# Supplementary Note: Stepwise Redesign of a Nanobody Against a Filarioidea WAPL Domain-Containing Protein

The target is the WAPL domain-containing protein from Filarioidea.

Target sequence: MIGTTDIANIWFVALFCLTQILREDALGSQSLALEFLRTGMLRYVLESIADVNLSGSEINDIRSLDHCNVVLTLFIRLGLTSCGWNGLHDVNALQVLGSIPMWTNPPKDLFLASSFDLKARSVPSLYMNYVANIVYLCIALCSNSHWKRVSMQVLGLLSCSADVLNHLMRTNKRNSFLVKCGILVAHIYHFDTSARPIIEKSSCLNALRKLSGKMSSSPPAPSKAAFNTPRHLFSNSPRS

The binder is a nanobody, numbered sequentially along the chain shown.

Starting nanobody sequence: EVQLVESGGGLVQAGGSLRLSCVASGIIVRYSILAWYRQPPGNERDWVATILFSKTLYADSVKGRFTVSRDNAKNTLYLQMNSLEPEDTATYYCWDGINKIWGQGTLVTVSS

The two are predicted to dock like this:
């Protein structure tokens, strides 16, 4: 099951779940998240993106990225709830995401231009939404009181995107997405001392940590407000 | 239950080589963040190397001499140690960074 699936079937299901999760999140209720988890569909949804890779076909790659981005939006909303956090942890969501071929094999076109030059509905542009949504999922999961249980998976996941993140730091270091990424790494660095040698010895993670430029001040606590989809950075993903 | 079992330690002459193994059960090494630490006699445990999914990181004292790798089919983490020096003498531990679980350790002694 991969991102080449028929839009009418899987897209509708993911989109429907997303709209219901968003409505419940706006009301502060977890009732829809609980109902979704009771269906046992979480593992199936995760597996639907587990083997996604870029094919080189623009049409198919856009569909794969749209599928991944909708699923990640669902996961971000779930991760903001207690039950969703537990569900995502139980299915090893971050570990699976770190192993998705598309995550470790970014489109080459991404490195030929800055993120500001990207067309709204291009493979590189949608890939940047994918990167941002994985970061926002990591932030959502790190807002939970049990966040130390996922801190290492977060570092591993970011390390898999080192080429993309390094590129962005060279070409667009004032980007608010990168600042949020840096705050996340700095938070882990400050509060999980077992992570410090890993962060210090990764050139990418260390550069991200230092990007905020404010590590002598209080590190920010993760917050639910940091979990909005980064559509303002690129394009409106649901329309696409 | 997560278990990590180290092996391959022993006595070796300075300049020699050893390969340590860490066999994992209860986790999938492919999806894990695993590390090697070492504890020299009478000292604190020191970080040696980490594998973060597809990335590897090393302490400055071992960079260029030690290599961490994994075999996903055998669910095993390796530490290849070359150009060993007497200051590398320590008990070497495998660590699972996700579950925060330690192995039992394997002793490496490097004689001059």
């Amino acid at each position: 099951m991969i991102g080449t699936t028929d839009i009418a079937n899987i897209w509708f299901v993911a989109l429907f779940c997303l709209t219901q999760i968003l409505r419940e999140d706006a009301l502060g209720s977890q009732s829809l998240a609980l109902e979704f988890l009771r269906t046992g569909m979480l593992r199936y949804v995760l597996e639907s993106i587990a083997d996604v890779n870029l094919s080189g076909s623009e049409i198919n790659d856009i569909r794969s990225l749209d599928h991944c981005n909708v699923v990640l939006t669902l996961f971000i909303r779930l991760g903001l709830t207690s039950c969703g956090w537990n569900g995502l942890h139980d299915v090893n969501a971050l570990q699976v995401l770190g192993s998705i071929p598309m995550w470790t094999n970014p489109p080459k076109d991404l490195f030929l231009a800055s993120s500001f030059d990207l067309k709204a509905r291009s493979v590189p542009s949608l890939y940047m939404n994918y990167v941002a949504n994985i970061v926002y999922l990591c932030i959502a999961l790190c807002s939970n009181s049990h966040w130390k249980r996922v801190s290492m998976q977060v570092l591993g996941l970011l390390s898999c995107s080192a080429d993309v993140l390094n590129h962005l730091m060279r070409t667009n270091k004032r980007n608010s997405f990168l600042v949020k990424c840096g705050i996340l790494v700095a938070h882990i660095y400050h509060f999980d001392t077992s992570a410090r040698p890993i962060i210090e010895k990764s050139s990418c993670l260390n550069a991200l940590r230092k990007l905020s430029g404010k590590m002598s001040s209080s590190p920010p606590a993760p917050s639910k407000a940091a979990f909005n989809t980064p559509r303002h950075l690129f394009s409106n993903s649901p329309r696409s | 239950e997560v278990q990590l079992v180290e092996s391959g330690g022993g006595l070796v002459q300075a300049g020699g080589s050893l390969r340590l193994s860490c066999v994992a059960s209860g986790i999938i090494v492919r999806y894990s963040i695993l590390a090697w630490y070492r504890q020299p006699p009478g000292n604190e445990r020191d970080w040696v190397a980490t594998i973060l999914f597809s990335k590897t990181l090393y302490a400055d004292s071992v960079k260029g001499r030690f290599t961490v790798s994994r075999d996903n089919a055998k669910n095993t983490l390796y530490l290849q140690m070359n150009s060993l020096e007497p200051e590398d003498t320590a008990t070497y531990y495998c660590w699972d960074g996700i579950n925060k679980i330690w192995g039992q350790g394997t002793l490496v002694t490097v004689s001059s």

Every structure and every effect on binding described here is computed from models, and none has been tested in the laboratory.

## 1. Leu57→Ile and Lys100→Arg

This step pairs Leu57→Ile in CDR2 with Lys100→Arg in CDR3. Predicted binding is improved, and both changes enter the working design. Lys100 forms a salt bridge with the target's Asp192 and a hydrogen bond to its Ser194. Arg100 keeps the salt bridge, and now hydrogen-bonds to the backbone of Lys148 and to Ser151. At position 57, leucine rests against target residues Ile198 and Ser202, whereas isoleucine leans on Lys201. A likely reason for the gain is that arginine keeps the positive charge that suits Asp192 while offering more hydrogen-bonding groups than lysine. The two changes are not separated, so the share owed to Ile57 is unknown.

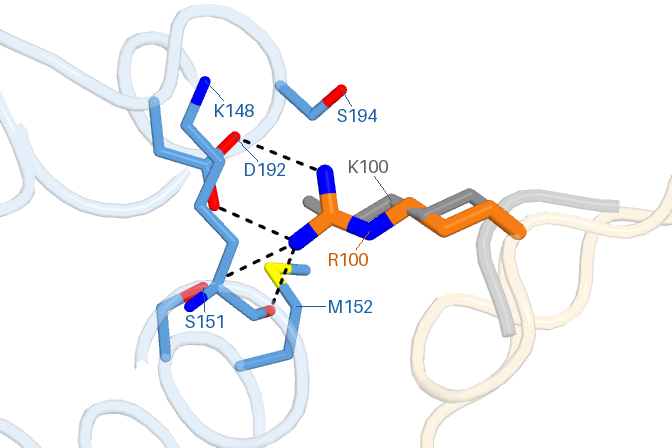
Close-up of Lys100→Arg, with the old side chain in gray, the new one in orange, and target residues Lys148, Ser151, Met152, Asp192 and Ser194 in blue. Only one of the repeated predictions is pictured each time, with dashes for its possible hydrogen bonds; the text counts only contacts that most of the models share.

## 2. Gly97→Ser and Asn99→Arg

Two neighboring CDR3 residues change together: Gly97→Ser and Asn99→Arg. The pair is predicted to destabilize the complex by a large margin, so the working design stays as it is. Beforehand, Gly97 only grazes the target's Met152, and Asn99 has no steady partner. The changed model does not place either new side chain reliably, so no replacement contacts can be described. Arg99 adds a bulky positive charge close to a target surface that already carries Lys148 and Arg149, and repulsion may contribute. Nothing here shows which change is responsible.

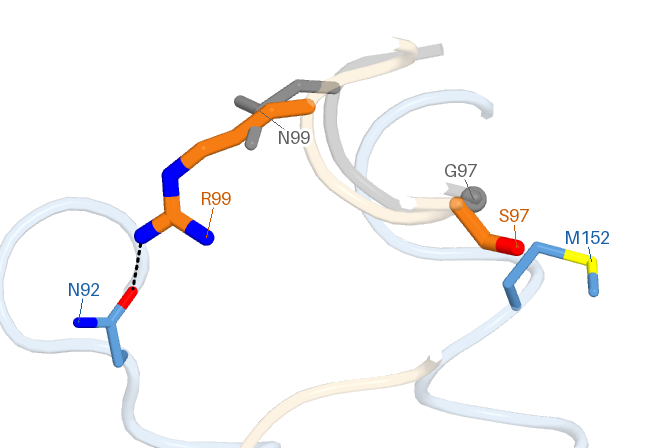
Close-up of Gly97→Ser and Asn99→Arg beside target residues Asn92 and Met152.

## 3. Ile28→Thr, Ser54→Gly and Ile98→Thr

One residue changes in each CDR: Ile28→Thr in CDR1, Ser54→Gly in CDR2 and Ile98→Thr in CDR3. Predicted binding is reduced, and the working design is retained. Of the three original residues, only Ile98 has substantial contacts, lying against the target's Gln95 and Gln153. Ser54 just reaches Thr104 and Cys160, and Ile28 meets nothing steadily. The positions of the new side chains are too uncertain to interpret. Losing the greasy surface of Ile98 could matter, but the trio leaves that unproven.

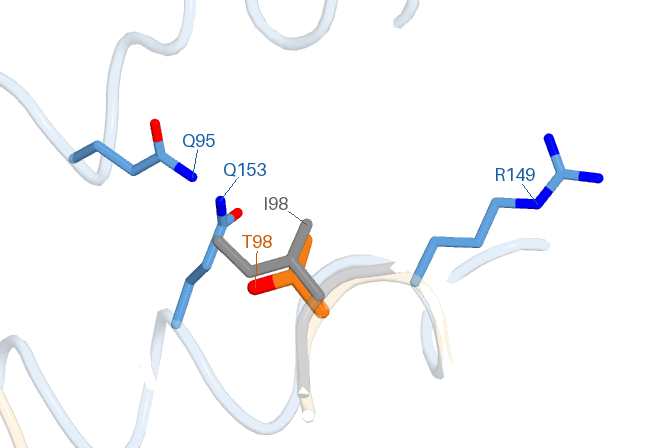
Close-up of Ile98→Thr with target residues Gln95, Arg149 and Gln153.

## 4. Phe53→Trp, Ile57→Leu and Gly97→Pro

Here Phe53→Trp and Ile57→Leu in CDR2 are combined with Gly97→Pro in CDR3. The result is a large predicted loss of binding, and none of the three is kept. Phe53 is the busiest residue in CDR2: its ring sits among Gln95, Gly98, Gln153, Gly156, Leu157 and Cys160 of the target. Ile57 touches Lys201, and Gly97 lightly meets Met152. With tryptophan, leucine and proline in place, the model no longer gives a dependable interface. Tryptophan is aromatic like phenylalanine but larger, so crowding is a plausible cause. Proline's rigidity in CDR3 is another, and the step cannot choose between them.

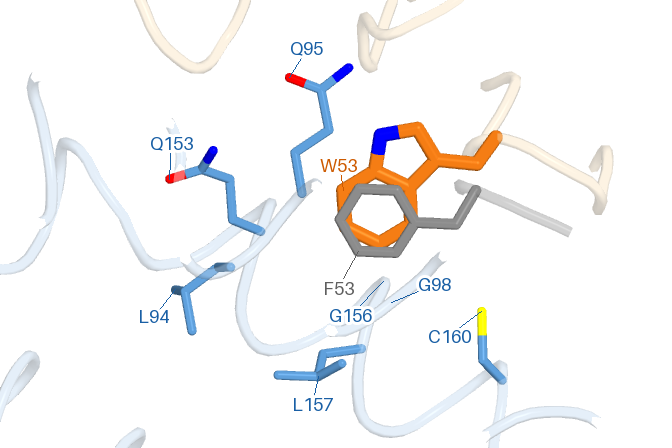
Close-up of Phe53→Trp among target residues Leu94, Gln95, Gly98, Gln153, Gly156, Leu157 and Cys160.

## 5. Arg30→Leu and Lys55→Ile

Arg30→Leu in CDR1 and Lys55→Ile in CDR2 each replace a positive side chain with a greasy one. Together they are predicted to destabilize the complex strongly, and the working design carries on without them. The old contacts are modest: Lys55 lies against the target's Ser159, while Arg30 has no steady partner. Neither leucine nor isoleucine is placed with confidence. So small a set of contacts does not explain so large a loss, and the cause remains open.

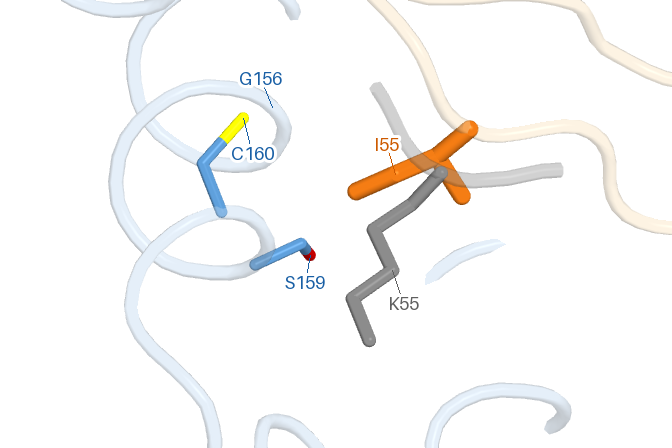
Close-up of Lys55→Ile near target residues Gly156, Ser159 and Cys160.

## 6. Tyr31→Phe and Ile98→Gln

Tyr31→Phe in CDR1 is joined by Ile98→Gln in CDR3. Predicted binding falls sharply, leaving the working design unchanged. Tyr31 and Ile98 both rest on Gln95 of the target, and Ile98 also reaches Gln153. Phenylalanine keeps the aromatic ring but drops the hydroxyl; glutamine swaps a greasy side chain for a polar one. Either difference could weaken this shared patch around Gln95, but the new contacts cannot be read and the two effects cannot be divided.

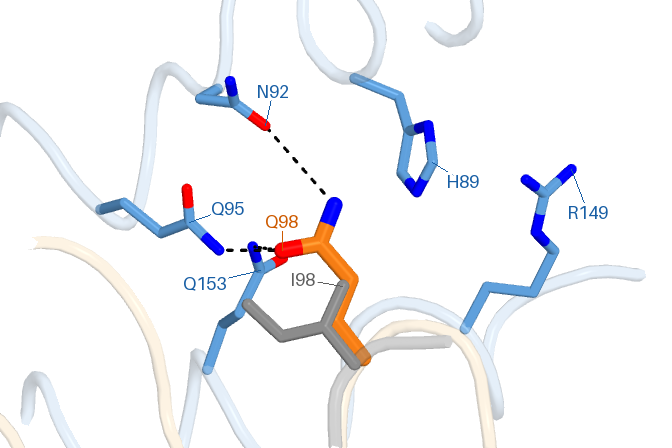
Close-up of Ile98→Gln with target residues His89, Asn92, Gln95, Arg149 and Gln153.

## 7. Leu52→Pro, Phe53→Met and Ile57→Leu

Three CDR2 residues change at once: Leu52→Pro, Phe53→Met and Ile57→Leu. The complex is predicted to be far less stable, and all three are dropped. In the working design, Leu52 sits against the target's Gly156, next to the broad contact made by Phe53, while Ile57 meets Lys201. The altered loop has no trustworthy placement on the target. Methionine is greasy but lacks an aromatic ring, and proline restricts the backbone, so both are candidates for the loss.

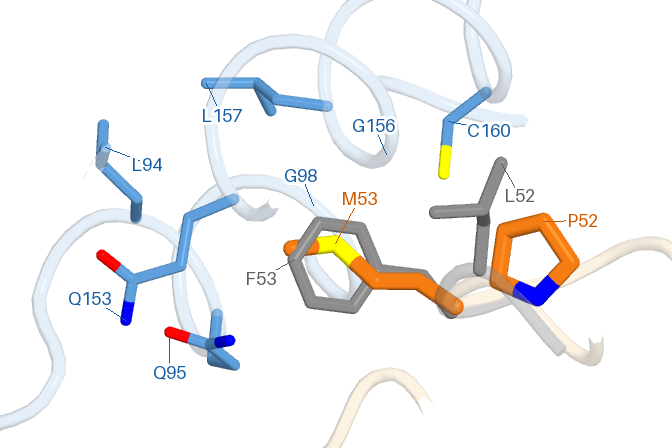
Close-up of Leu52→Pro and Phe53→Met with target residues Leu94, Gln95, Gly98, Gln153, Gly156, Leu157 and Cys160.

## 8. Tyr31→Lys and Phe53→Asn

This step replaces two aromatic residues with polar ones, Tyr31→Lys in CDR1 and Phe53→Asn in CDR2. Predicted binding is much reduced, and the working design stands. Both original rings lie against Gln95, with Phe53 extending over Gly98, Gly156, Leu157 and other helix residues. Lysine and asparagine bring charge or polarity but no ring, which probably suits this patch poorly. Their own contacts are not resolved, and the two positions are not tested apart.

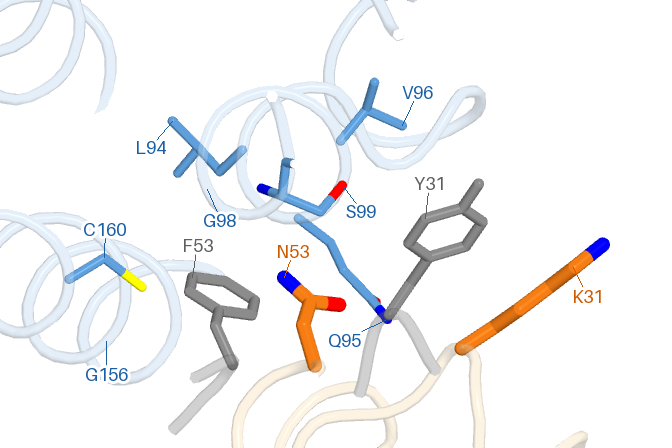
Close-up of Tyr31→Lys and Phe53→Asn with target residues Leu94, Gln95, Val96, Gly98, Ser99, Gly156 and Cys160.

## 9. Leu52→Asn, Tyr58→Gln and Trp95→Tyr

Leu52→Asn and Tyr58→Gln in CDR2 are tried with Trp95→Tyr in CDR3. The set is predicted to destabilize the complex severely and is not adopted. Trp95 covers the target's Met152 and Ser194, Leu52 lies on Gly156, and Tyr58 makes slight contact with Lys201. All three replacements are smaller or more polar than the originals, so a loss of greasy contact is a reasonable inference. The new model is too uncertain to show where it occurs.

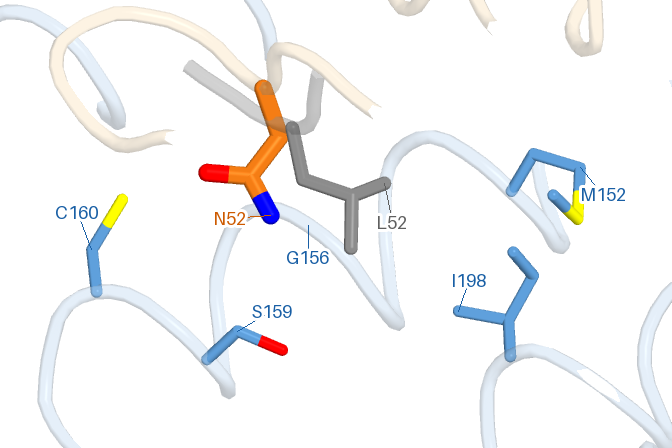
Close-up of Leu52→Asn near target residues Met152, Gly156, Ser159, Cys160 and Ile198.

## 10. Leu52→Phe, Phe53→Val and Gly97→Leu

The changes are Leu52→Phe and Phe53→Val in CDR2, plus Gly97→Leu in CDR3. Again there is a large predicted drop in binding, and the previous working design is kept. All the new side chains are greasy, so polarity is not the issue. Size may be: bulk grows at 52 and 97, and shrinks at 53, where Phe53 had spanned several target residues. No reliable contacts emerge for the replacements, and the three effects remain entangled.

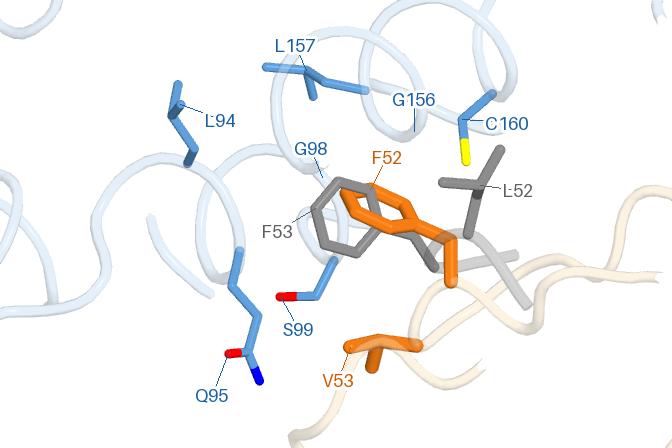
Close-up of Leu52→Phe and Phe53→Val with target residues Leu94, Gln95, Gly98, Ser99, Gly156, Leu157 and Cys160.

## 11. Phe53→Trp, Ser54→Gly and Gly97→Leu

Phe53→Trp returns, now alongside Ser54→Gly in CDR2 and Gly97→Leu in CDR3. Predicted binding is reduced by a wide margin, so nothing is carried forward. The contacts at stake are chiefly those of Phe53, since Ser54 and Gly97 make only slight contact with the target. Excess bulk at 53 or 97 is a possible reason, though glycine may also loosen the loop. As the new side chains have no dependable positions, the blame cannot be assigned.

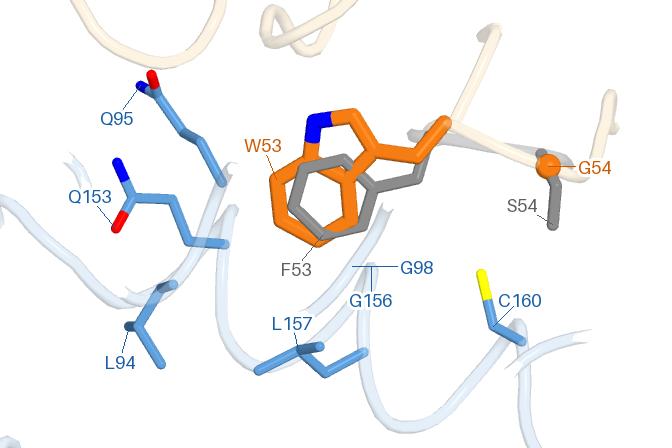
Close-up of Phe53→Trp and Ser54→Gly with target residues Leu94, Gln95, Gly98, Gln153, Gly156, Leu157 and Cys160.

## 12. Phe53→Tyr and Arg100→Ile

Phe53→Tyr in CDR2 accompanies Arg100→Ile in CDR3. The pair is predicted to destabilize the complex greatly, and the working design keeps Phe53 and Arg100. Isoleucine has no charge, so it cannot replace the salt bridge from Arg100 to Asp192 or its hydrogen bonds to the Lys148 backbone and Ser151. That is the clearest likely reason. Tyrosine adds only a hydroxyl to the ring, but whether it is tolerated among the residues around Phe53 cannot be judged from this pair.

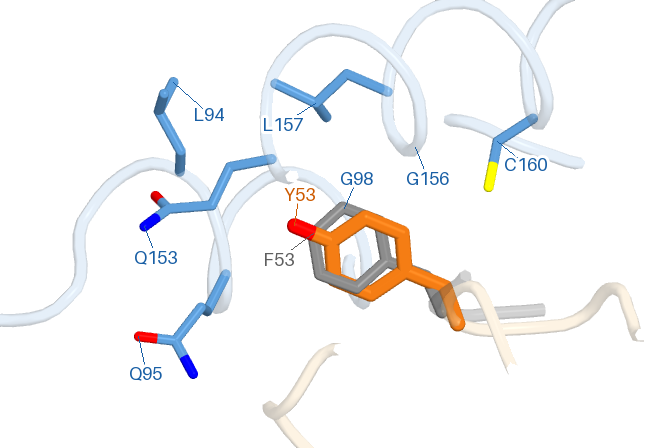
Close-up of Phe53→Tyr with target residues Leu94, Gln95, Gly98, Gln153, Gly156, Leu157 and Cys160.

## 13. Ile33→Val, Gly97→Ser and Ile98→Thr

Ile33→Val in CDR1 is combined with Gly97→Ser and Ile98→Thr in CDR3. Predicted binding is greatly improved, and all three changes join the working design. Val33 keeps its predecessor's contacts with Met152 and Gln153. Ser97 now rests firmly against Met152. Thr98 gives up Gln95 and Gln153 but gains contact with Arg149, including a hydrogen bond to its backbone, which isoleucine's side chain could not make. Elsewhere, Tyr31 gains Asn92, Trp47 gains Ile198 and Phe53 gains Leu94, while Phe53 loses Cys160, Lys55 loses Ser159 and Trp95 loses Met152. Ser97 and Thr98 each appeared earlier in sets with reduced predicted binding, so their value seems to depend on their companions.

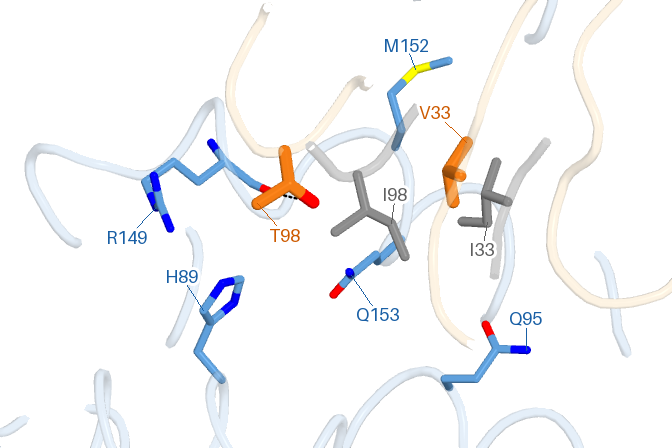
Close-up of Ile33→Val and Ile98→Thr with target residues His89, Gln95, Arg149, Met152 and Gln153.

## 14. Ile28→Thr, Val29→Leu and Asn99→Arg

Ile28→Thr and Val29→Leu in CDR1 are made with Asn99→Arg in CDR3. Predicted binding is much reduced, and the working design is unaltered. This time the changed interface can be read. Residues 28 and 29 lack steady target contacts both before and after. Asn99 had hydrogen-bonded to Arg149; Arg99 does not, and Thr98 also leaves Arg149, hydrogen-bonding to Gln153 instead. Ile57 loses Ile198 as well. Repulsion between two positive arginines fits these losses, though the CDR1 changes are not ruled out.

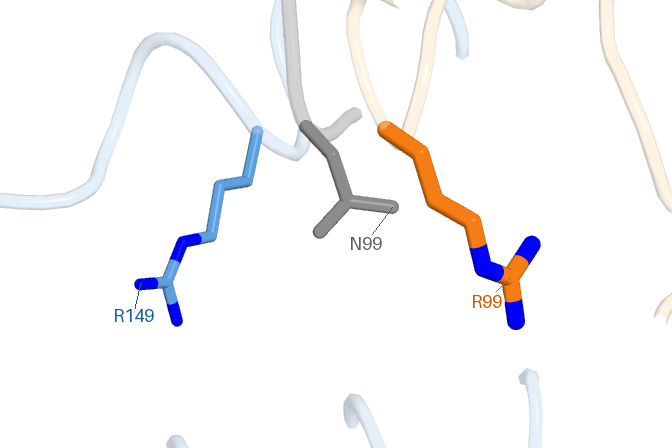
Close-up of Asn99→Arg beside target residue Arg149.

## 15. Tyr31→His, Thr50→Ile and Leu52→Asp

The changes are Tyr31→His in CDR1, and Thr50→Ile and Leu52→Asp in CDR2. They are predicted to destabilize the complex by a large margin, and the working design is kept. Two of the positions actually gain contacts: His31 keeps Asn92 and Gln95 and adds hydrogen bonds to Asn92 and, through its backbone, Gln153, while Ile50 adds Met152 and Pro197 to Ile198. Asp52, however, loses Met152 and scarcely meets Gly156, and Phe53 loses Leu94. A negative charge in a greasy patch is the likeliest problem, but the step does not isolate it.

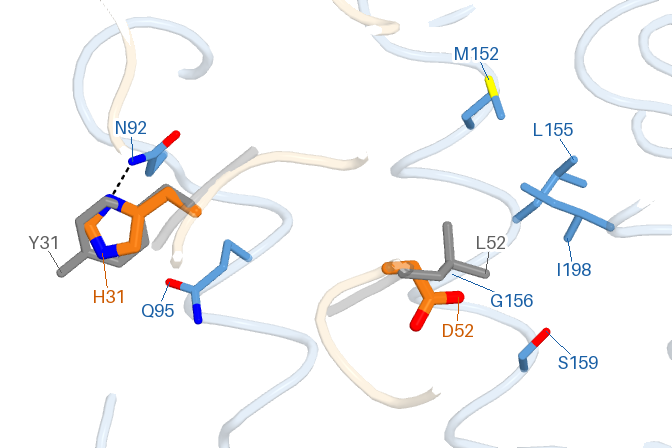
Close-up of Tyr31→His and Leu52→Asp with target residues Asn92, Gln95, Met152, Leu155, Gly156, Ser159 and Ile198.

## The final design

The best design overall is the one reached at step 13. It carries Ile33→Val, Leu57→Ile, Gly97→Ser, Ile98→Thr and Lys100→Arg, and its predicted binding is far better than that of the starting nanobody.

Final nanobody sequence: EVQLVESGGGLVQAGGSLRLSCVASGIIVRYSVLAWYRQPPGNERDWVATILFSKTIYADSVKGRFTVSRDNAKNTLYLQMNSLEPEDTATYYCWDSTNRIWGQGTLVTVSS

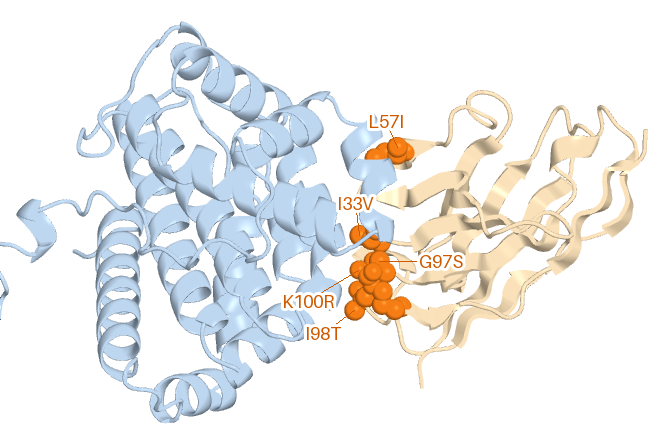
The whole final complex, with the target in pale blue, the binder in pale orange, and the side chains that differ from the start as orange spheres.

## What this target wants from a binder

The predictions favor a greasy center with polar, positively charged support from CDR3. At the center, Phe53 lies across Leu94, Gln95, Gly98, Gln153, Gly156 and Leu157. Every set that replaces it, whether with a larger, smaller or more polar residue, is predicted to bind far worse, so keeping phenylalanine is the safer choice, even though no set tests it alone. Leu52 has a similar history beside Met152 and Gly156: proline, asparagine, phenylalanine and aspartate all appear in sets with large predicted losses. Tyr31, next to Asn92 and Gln95, is also best left alone on present evidence.

In CDR3, position 100 calls for a positive side chain facing Asp192, with arginine favored over lysine in the one pair that compares them. Position 98 can use a small polar residue that reaches the Arg149 backbone, and position 97 a small one against Met152, but both are favorable only in the combination with Val33. Position 99 suits asparagine, which hydrogen-bonds to Arg149; arginine there accompanies large predicted losses twice.

At the edge, Asp60 forms a salt bridge with Lys201, and Trp47 covers Pro197, Ile198 and Lys201; neither is ever varied, so their importance is inferred from contacts alone. What the predictions advise against is polarity or charge in the greasy center, extra positive charge near Arg149, and loss of the positive charge facing Asp192. Contact gains alone are a poor guide, because a set can add several and still be predicted to bind far worse.